# Tuning a nanobody against a helix-turn-helix protein

Target, a helix-turn-helix domain-containing protein from Bacillota: MSYFGTIYADTELPSRAKAVYMYLRDRSDAEGKCWPGIKTIASDMKLSRSTVKRALHDLEQHGYLKKASRHRPNGSSTSNLYTVK

Starting nanobody (VHH): QVQLQESGGGLVQPGGSLRLSCAASGRFSSTADYSWFRQAPGKEREFVAVAFWIGGFTFYADSVQGRFTVSRDDAKNTVYLQMNSLKPEDTAVYYCAIQEDVSPHSSVFYWGQGTQVTVSA

The site spanned the target's helical residues Phe4, Tyr8, Ala19 and Met22, a neighbouring stretch from Thr11 to Lys18, and an edge at Met45 and Leu47. The nanobody covered it with its three complementarity-determining regions (CDRs) and part of its framework. Numbering runs sequentially along each chain, without an antibody scheme.

All structures and effects on binding here are a model's predictions, presumably reasonable but never measured. Each variant was made by editing the incumbent, the best nanobody up to that point, and was compared with it.

## CDR3 and its neighbours

The CDR3 edit S107Y was predicted to bind worse. Ser107 had hydrogen-bonded to the target's Lys18 and to the backbone of Thr11 and Leu13. Tyrosine lay against target residues Thr11 through Pro14 but kept none of those bonds, suggesting that its ring was too large for this polar niche.

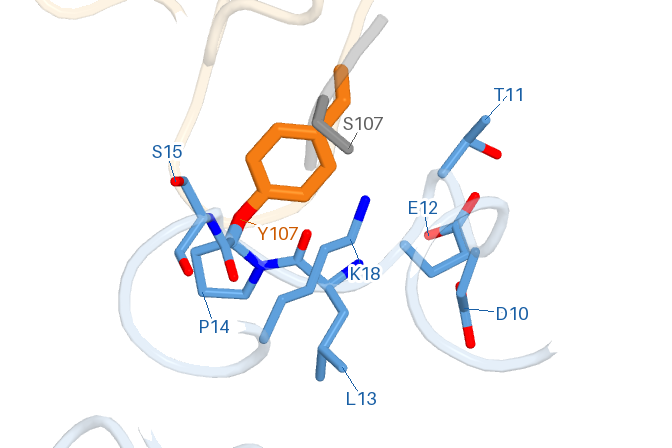
S107Y beside target Thr11, Leu13 and Lys18, with the old side chain gray, the new one orange and target residues blue. Dashes in these pictures mark polar contacts in a single prediction; the text counts only contacts that most of the models share.

A variant combining Y34R in CDR1 with D101G, S106T and S107D in CDR3 was predicted to bind far worse. Tyr34 and Ser106 had only grazed the target, whereas Asp101 had bonded to the backbone of target Ser15 and Ser107 had made the bonds just described. The model found no reliable placement, so no single edit could be blamed.

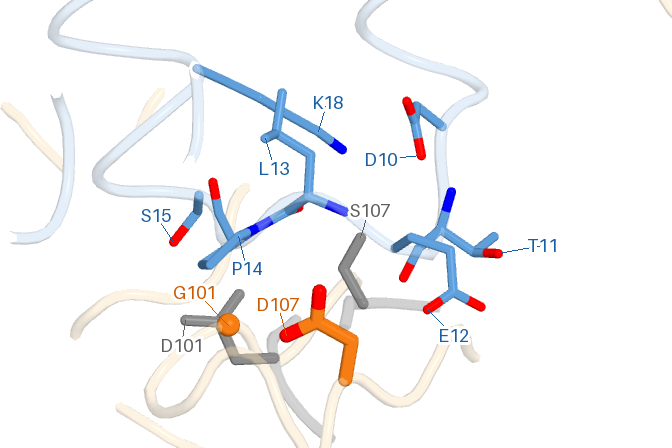
S107D and D101G near target Thr11, Pro14, Ser15 and Lys18.

Together, D33V, F59Y, D101E and F109R gave worse predicted binding. The nanobody shifted, and its Glu101 formed a salt bridge with target Arg16. However, Val33 in CDR1 could not keep aspartate's hydrogen bond to target Ser15, Tyr59 in CDR2 lost target Tyr23 and Asp26, and Arg109 in CDR3 brought positive charge near target Lys18. A new salt bridge did not guarantee a better interface.

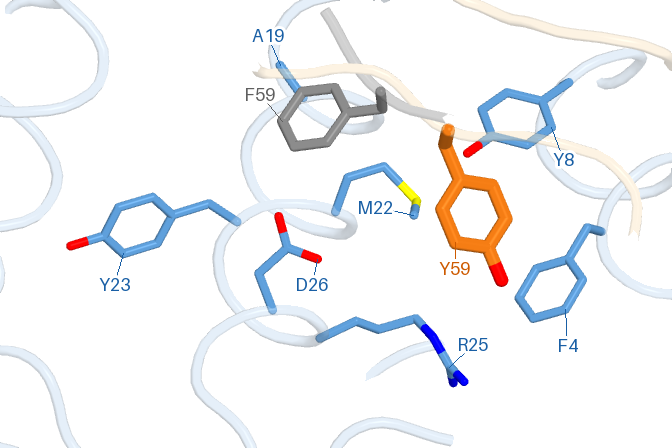
F59Y with target Phe4, Met22, Tyr23 and Asp26.

## The patch around target Tyr8 and Met22

The variant carrying F52M, F57M, Q99L and F109R was predicted to bind far worse. In CDR2, Phe52 had rested on target Tyr8, Lys18, Ala19 and Met22, and Phe57 on Met45. In CDR3, Gln99 had hydrogen-bonded to target Lys18, and Phe109 had covered Tyr8 and Ala9. With all four replaced, no dependable complex emerged, and their effects could not be separated.

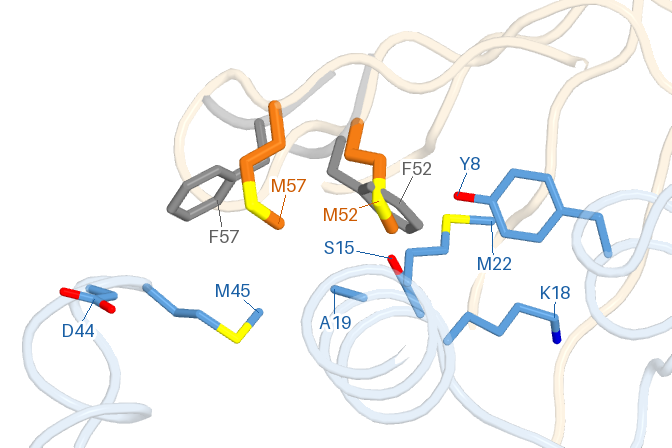
F52M and F57M near target Tyr8, Ala19, Met22 and Met45.

V50R, in CDR2, was also predicted to bind worse. Valine had fitted against target Tyr8 and Met22. Arginine kept Tyr8 and bonded to its backbone, but left Met22 and approached the like-charged Lys18, while the binder's Phe47 and Phe59 lost target Phe4. A long, charged side chain probably disturbed a space suited to a compact, nonpolar one.

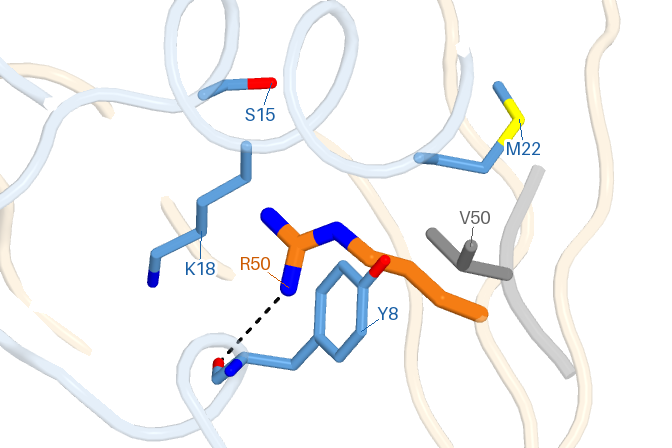
V50R among target Tyr8, Lys18 and Met22.

With F52V alone, the prediction was again for worse binding. The model could not place this variant with confidence, so its contacts were unknown. Valine is hydrophobic but much shorter than phenylalanine, and presumably could not span the surface from target Tyr8 to Ala19 and Met22.

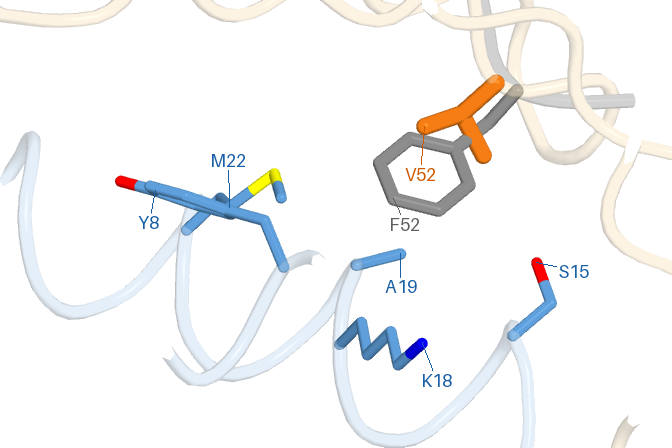
F52V with target Tyr8, Lys18, Ala19 and Met22.

## The polar loop and the aromatic rim

S107T was predicted to bind better. Threonine preserved serine's hydrogen bonds to target Thr11, Leu13 and Lys18 and added contact with Pro14. Its extra methyl group apparently filled spare room without displacing the hydroxyl. This variant became the incumbent, and in its model the binder's Ser35 also hydrogen-bonded to target Tyr8.

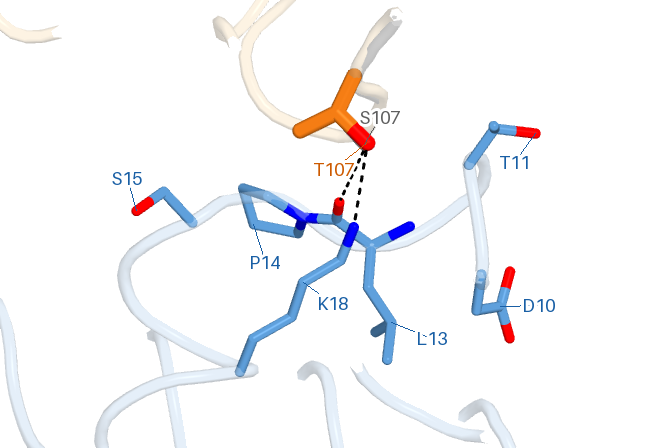
S107T beside target Thr11, Leu13, Pro14 and Lys18.

The combination of I54Y, F59W, P104V and F109W was predicted to bind worse. The pose moved, and in CDR2, Tyr54 traded target Arg16 and Leu47 for Ala19 and Met45, while Trp59 left its predecessor's contacts for Tyr8. In CDR3, Val104 retained the backbone bond to target Arg16, but Trp109 kept only Thr11. The added bulk may collectively have prevented the earlier fit.

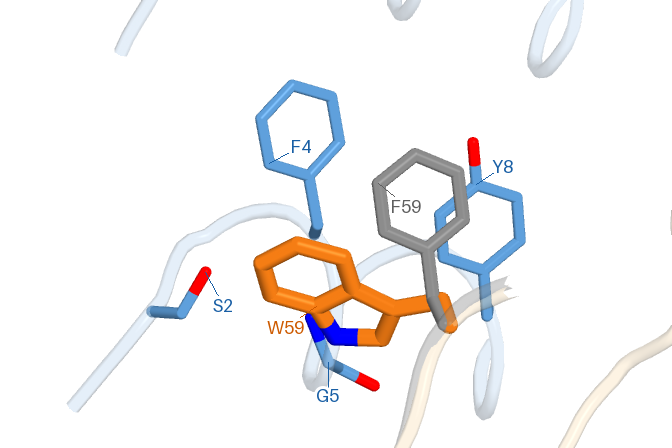
F59W near target Phe4, Gly5 and Tyr8, with the old binder laid onto the new pose.

On its own, F109W was predicted to bind far worse. Phenylalanine had touched target Tyr8, Ala9 and Thr11, and tryptophan kept the first two. Elsewhere, the binder's Ser35 lost its bond to target Tyr8, Gln99 lost contact with that residue, and Phe59 came off target Phe4. The larger ring seemed to unsettle the surrounding interface.

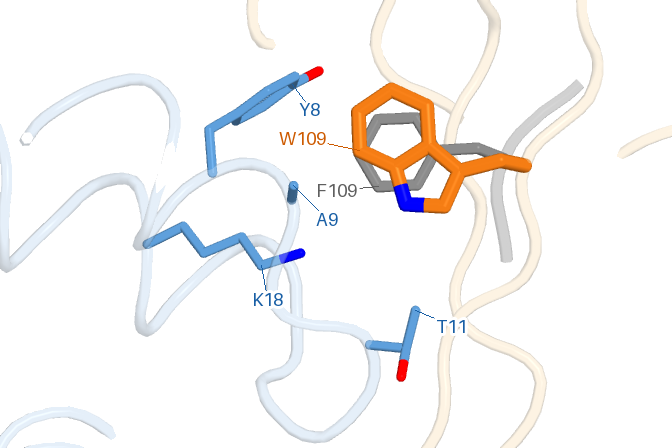
F109W against target Tyr8, Ala9 and Thr11.

Far worse binding was likewise predicted for F59L. Leucine still touched target Phe4 and Met22 but no longer reached Tyr23 or Asp26. The tyrosine and tryptophan variants had also lost those contacts, although alongside other edits. Phenylalanine's particular shape therefore appeared to matter beyond its being hydrophobic or aromatic.

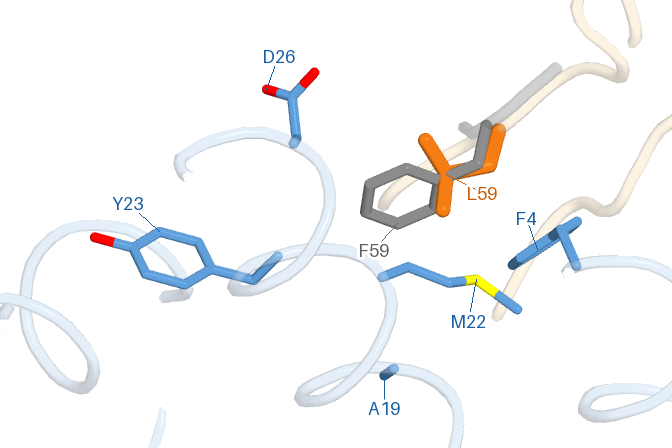
F59L with target Phe4, Met22, Tyr23 and Asp26.

## The CDR1 and CDR2 face

The CDR1 edit S35R was predicted to bind far worse. Serine had nestled against target Tyr8 and hydrogen-bonded to it. Arginine bonded to that residue's backbone but lay near the positive Lys18. The nanobody shifted, pulling framework Phe37 off target Tyr8 and framework Phe47 off target Phe4 and Gly5. Both size and charge probably contributed.

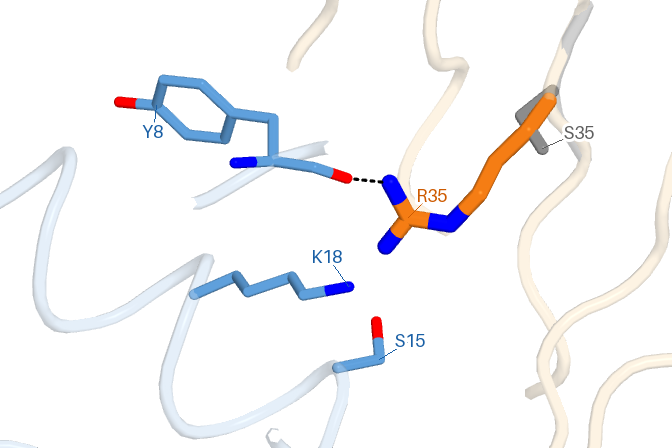
S35R near target Tyr8, Ser15 and Lys18, with the old binder laid onto the new pose.

G55L, in CDR2, led to far worse predicted binding. Glycine had only brushed target Met45. Leucine reached target Leu47, but the binder's adjacent Ile54 lost both Leu47 and Arg16, and Ser35 lost its bond to target Tyr8. The new side chain may have displaced its neighbour, or the loop may have needed backbone angles that glycine adopts most easily.

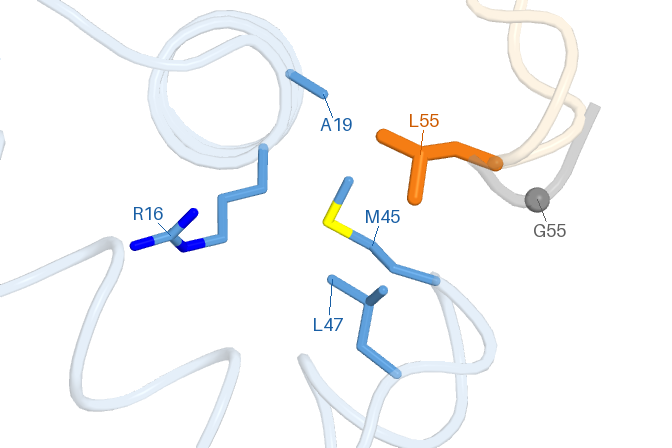
G55L beside target Arg16, Met45 and Leu47.

The V50Q variant was predicted to bind far worse. Where valine had sat snugly against target Tyr8 and Met22, glutamine made only glancing contact with Tyr8, Ser15 and Lys18. The pose changed, and the binder's Ser35 and Phe37 came away from target Tyr8. Since glutamine is neutral, charge alone was unlikely to explain this position's preference; both replacements were longer and more polar than valine.

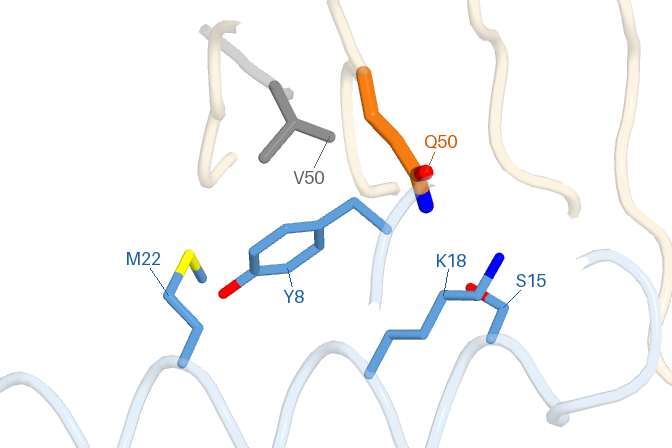
V50Q among target Tyr8, Ser15, Lys18 and Met22.

## CDR3 and the edge of CDR2

The CDR3 edit Q99E was predicted to bind worse. Glutamine had touched target Tyr8 and hydrogen-bonded to Lys18. Glutamate formed a salt bridge with the lysine, but both it and the binder's Ser35 lost contact with target Tyr8. The ion pair may not have repaid that loss and the cost of stripping water from a charged group.

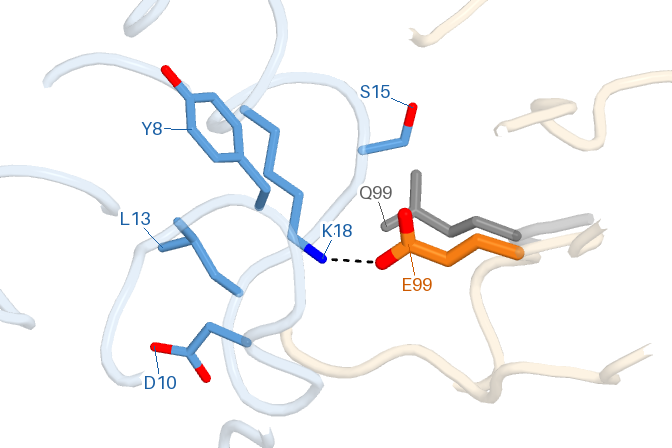
Q99E with target Tyr8 and Lys18.

H105S, also in CDR3, was predicted to bind better and was carried forward with S107T as the new incumbent. Histidine and serine made the same backbone-to-backbone hydrogen bond with target Leu13, so the contacts did not explain the gain.

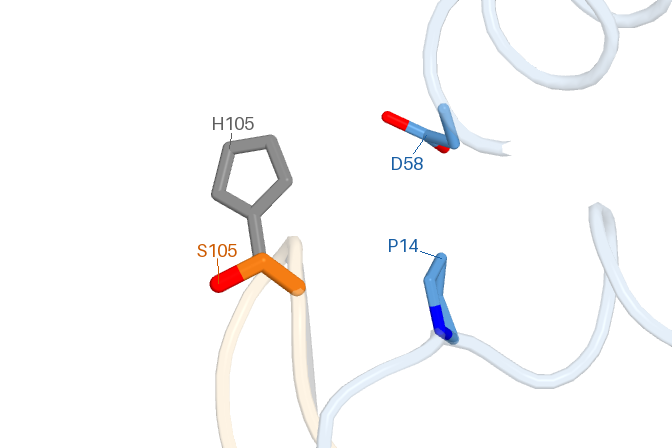
H105S near target Pro14 and Asp58.

F109R, previously seen only in combinations, was predicted to bind far worse by itself. Arginine still touched target Tyr8 and bonded to its backbone, but gave up Ala9 and Thr11 and sat near Lys18. The binder's Pro104 and Ser105 lost their backbone bonds to target Arg16 and Leu13, respectively. Charge repulsion plausibly helped to dislodge CDR3.

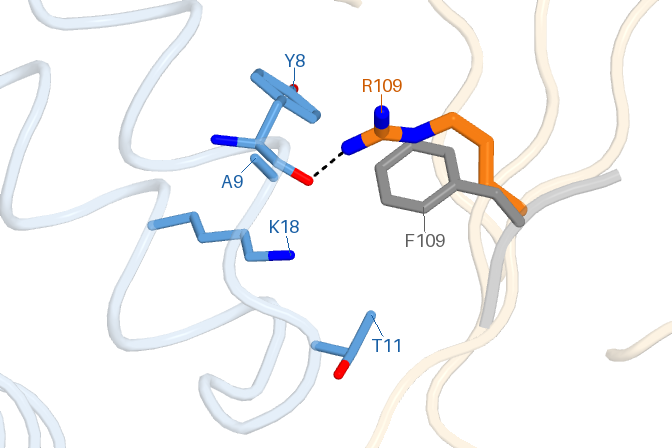
F109R beside target Tyr8, Ala9, Thr11 and Lys18.

A variant with I54L, F57M, S106A and F109I was predicted to bind better, and all four edits were kept. Leu54 retained target Arg16 and Leu47, Met57 kept Met45 but not Asp44, and Ala106 remained peripheral. Ile109 covered target Tyr8 and Ala9 without reaching Thr11. The binder's Phe47 lost target Tyr8, and Ser105 its bond to target Leu13. These contacts offered no clear reason for the improvement, and no individual edit could be credited.

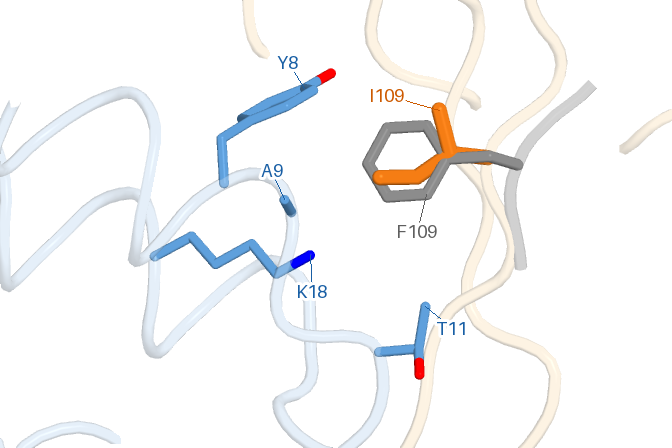
F109I against target Tyr8 and Ala9, with Thr11 and Lys18 nearby.

## What the target favors

The best design overall carried I54L, F57M, H105S, S106A, S107T and F109I. It had a confidently modelled interface and was predicted to bind far better than the starting nanobody.

Final sequence: QVQLQESGGGLVQPGGSLRLSCAASGRFSSTADYSWFRQAPGKEREFVAVAFWLGGMTFYADSVQGRFTVSRDDAKNTVYLQMNSLKPEDTAVYYCAIQEDVSPSATVIYWGQGTQVTVSA

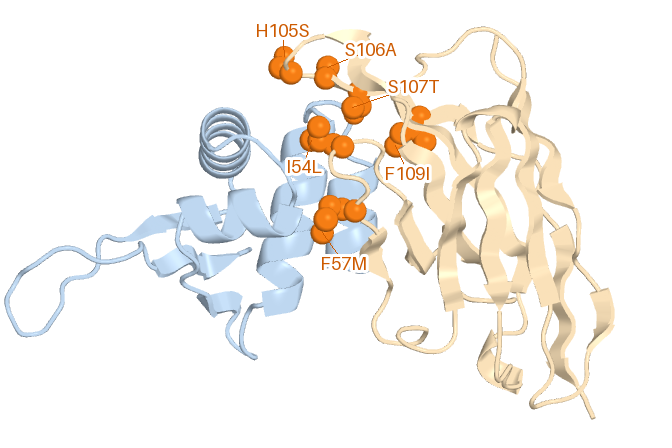
The whole final complex, with the target pale blue, the binder pale orange and side chains that differ from the start as orange spheres.

The predictions favored a close, largely nonpolar fit around target Phe4, Tyr8 and Met22. On the binder, this meant phenylalanine at 52 and 59, compact valine at 50 and small serine at 35, supported by the unedited framework residues Phe37 and Phe47. Position 109 accommodated phenylalanine or isoleucine. At the edge near target Met45 and Leu47, the best design had hydrophobic side chains at binder positions 54 and 57, with glycine retained at 55.

Along the target's stretch from Thr11 to Lys18, the predictions favored preserving hydrogen bonds. Binder position 107 suited a small hydroxyl-bearing side chain, especially threonine, while neutral glutamine was preferred to glutamate at 99 and serine to histidine at 105. The binder's Asp33 and Asp101 held target Ser15, though neither was edited alone.

The changes to avoid, on this computed evidence, were arginine near target Lys18 at binder positions 35, 50 or 109, glutamine at 50, extra bulk at 55, large rings at 107 or tryptophan at 109, and smaller side chains at 52 or 59. New bonds generally failed to improve predicted binding when they came at the expense of the fit around target Tyr8.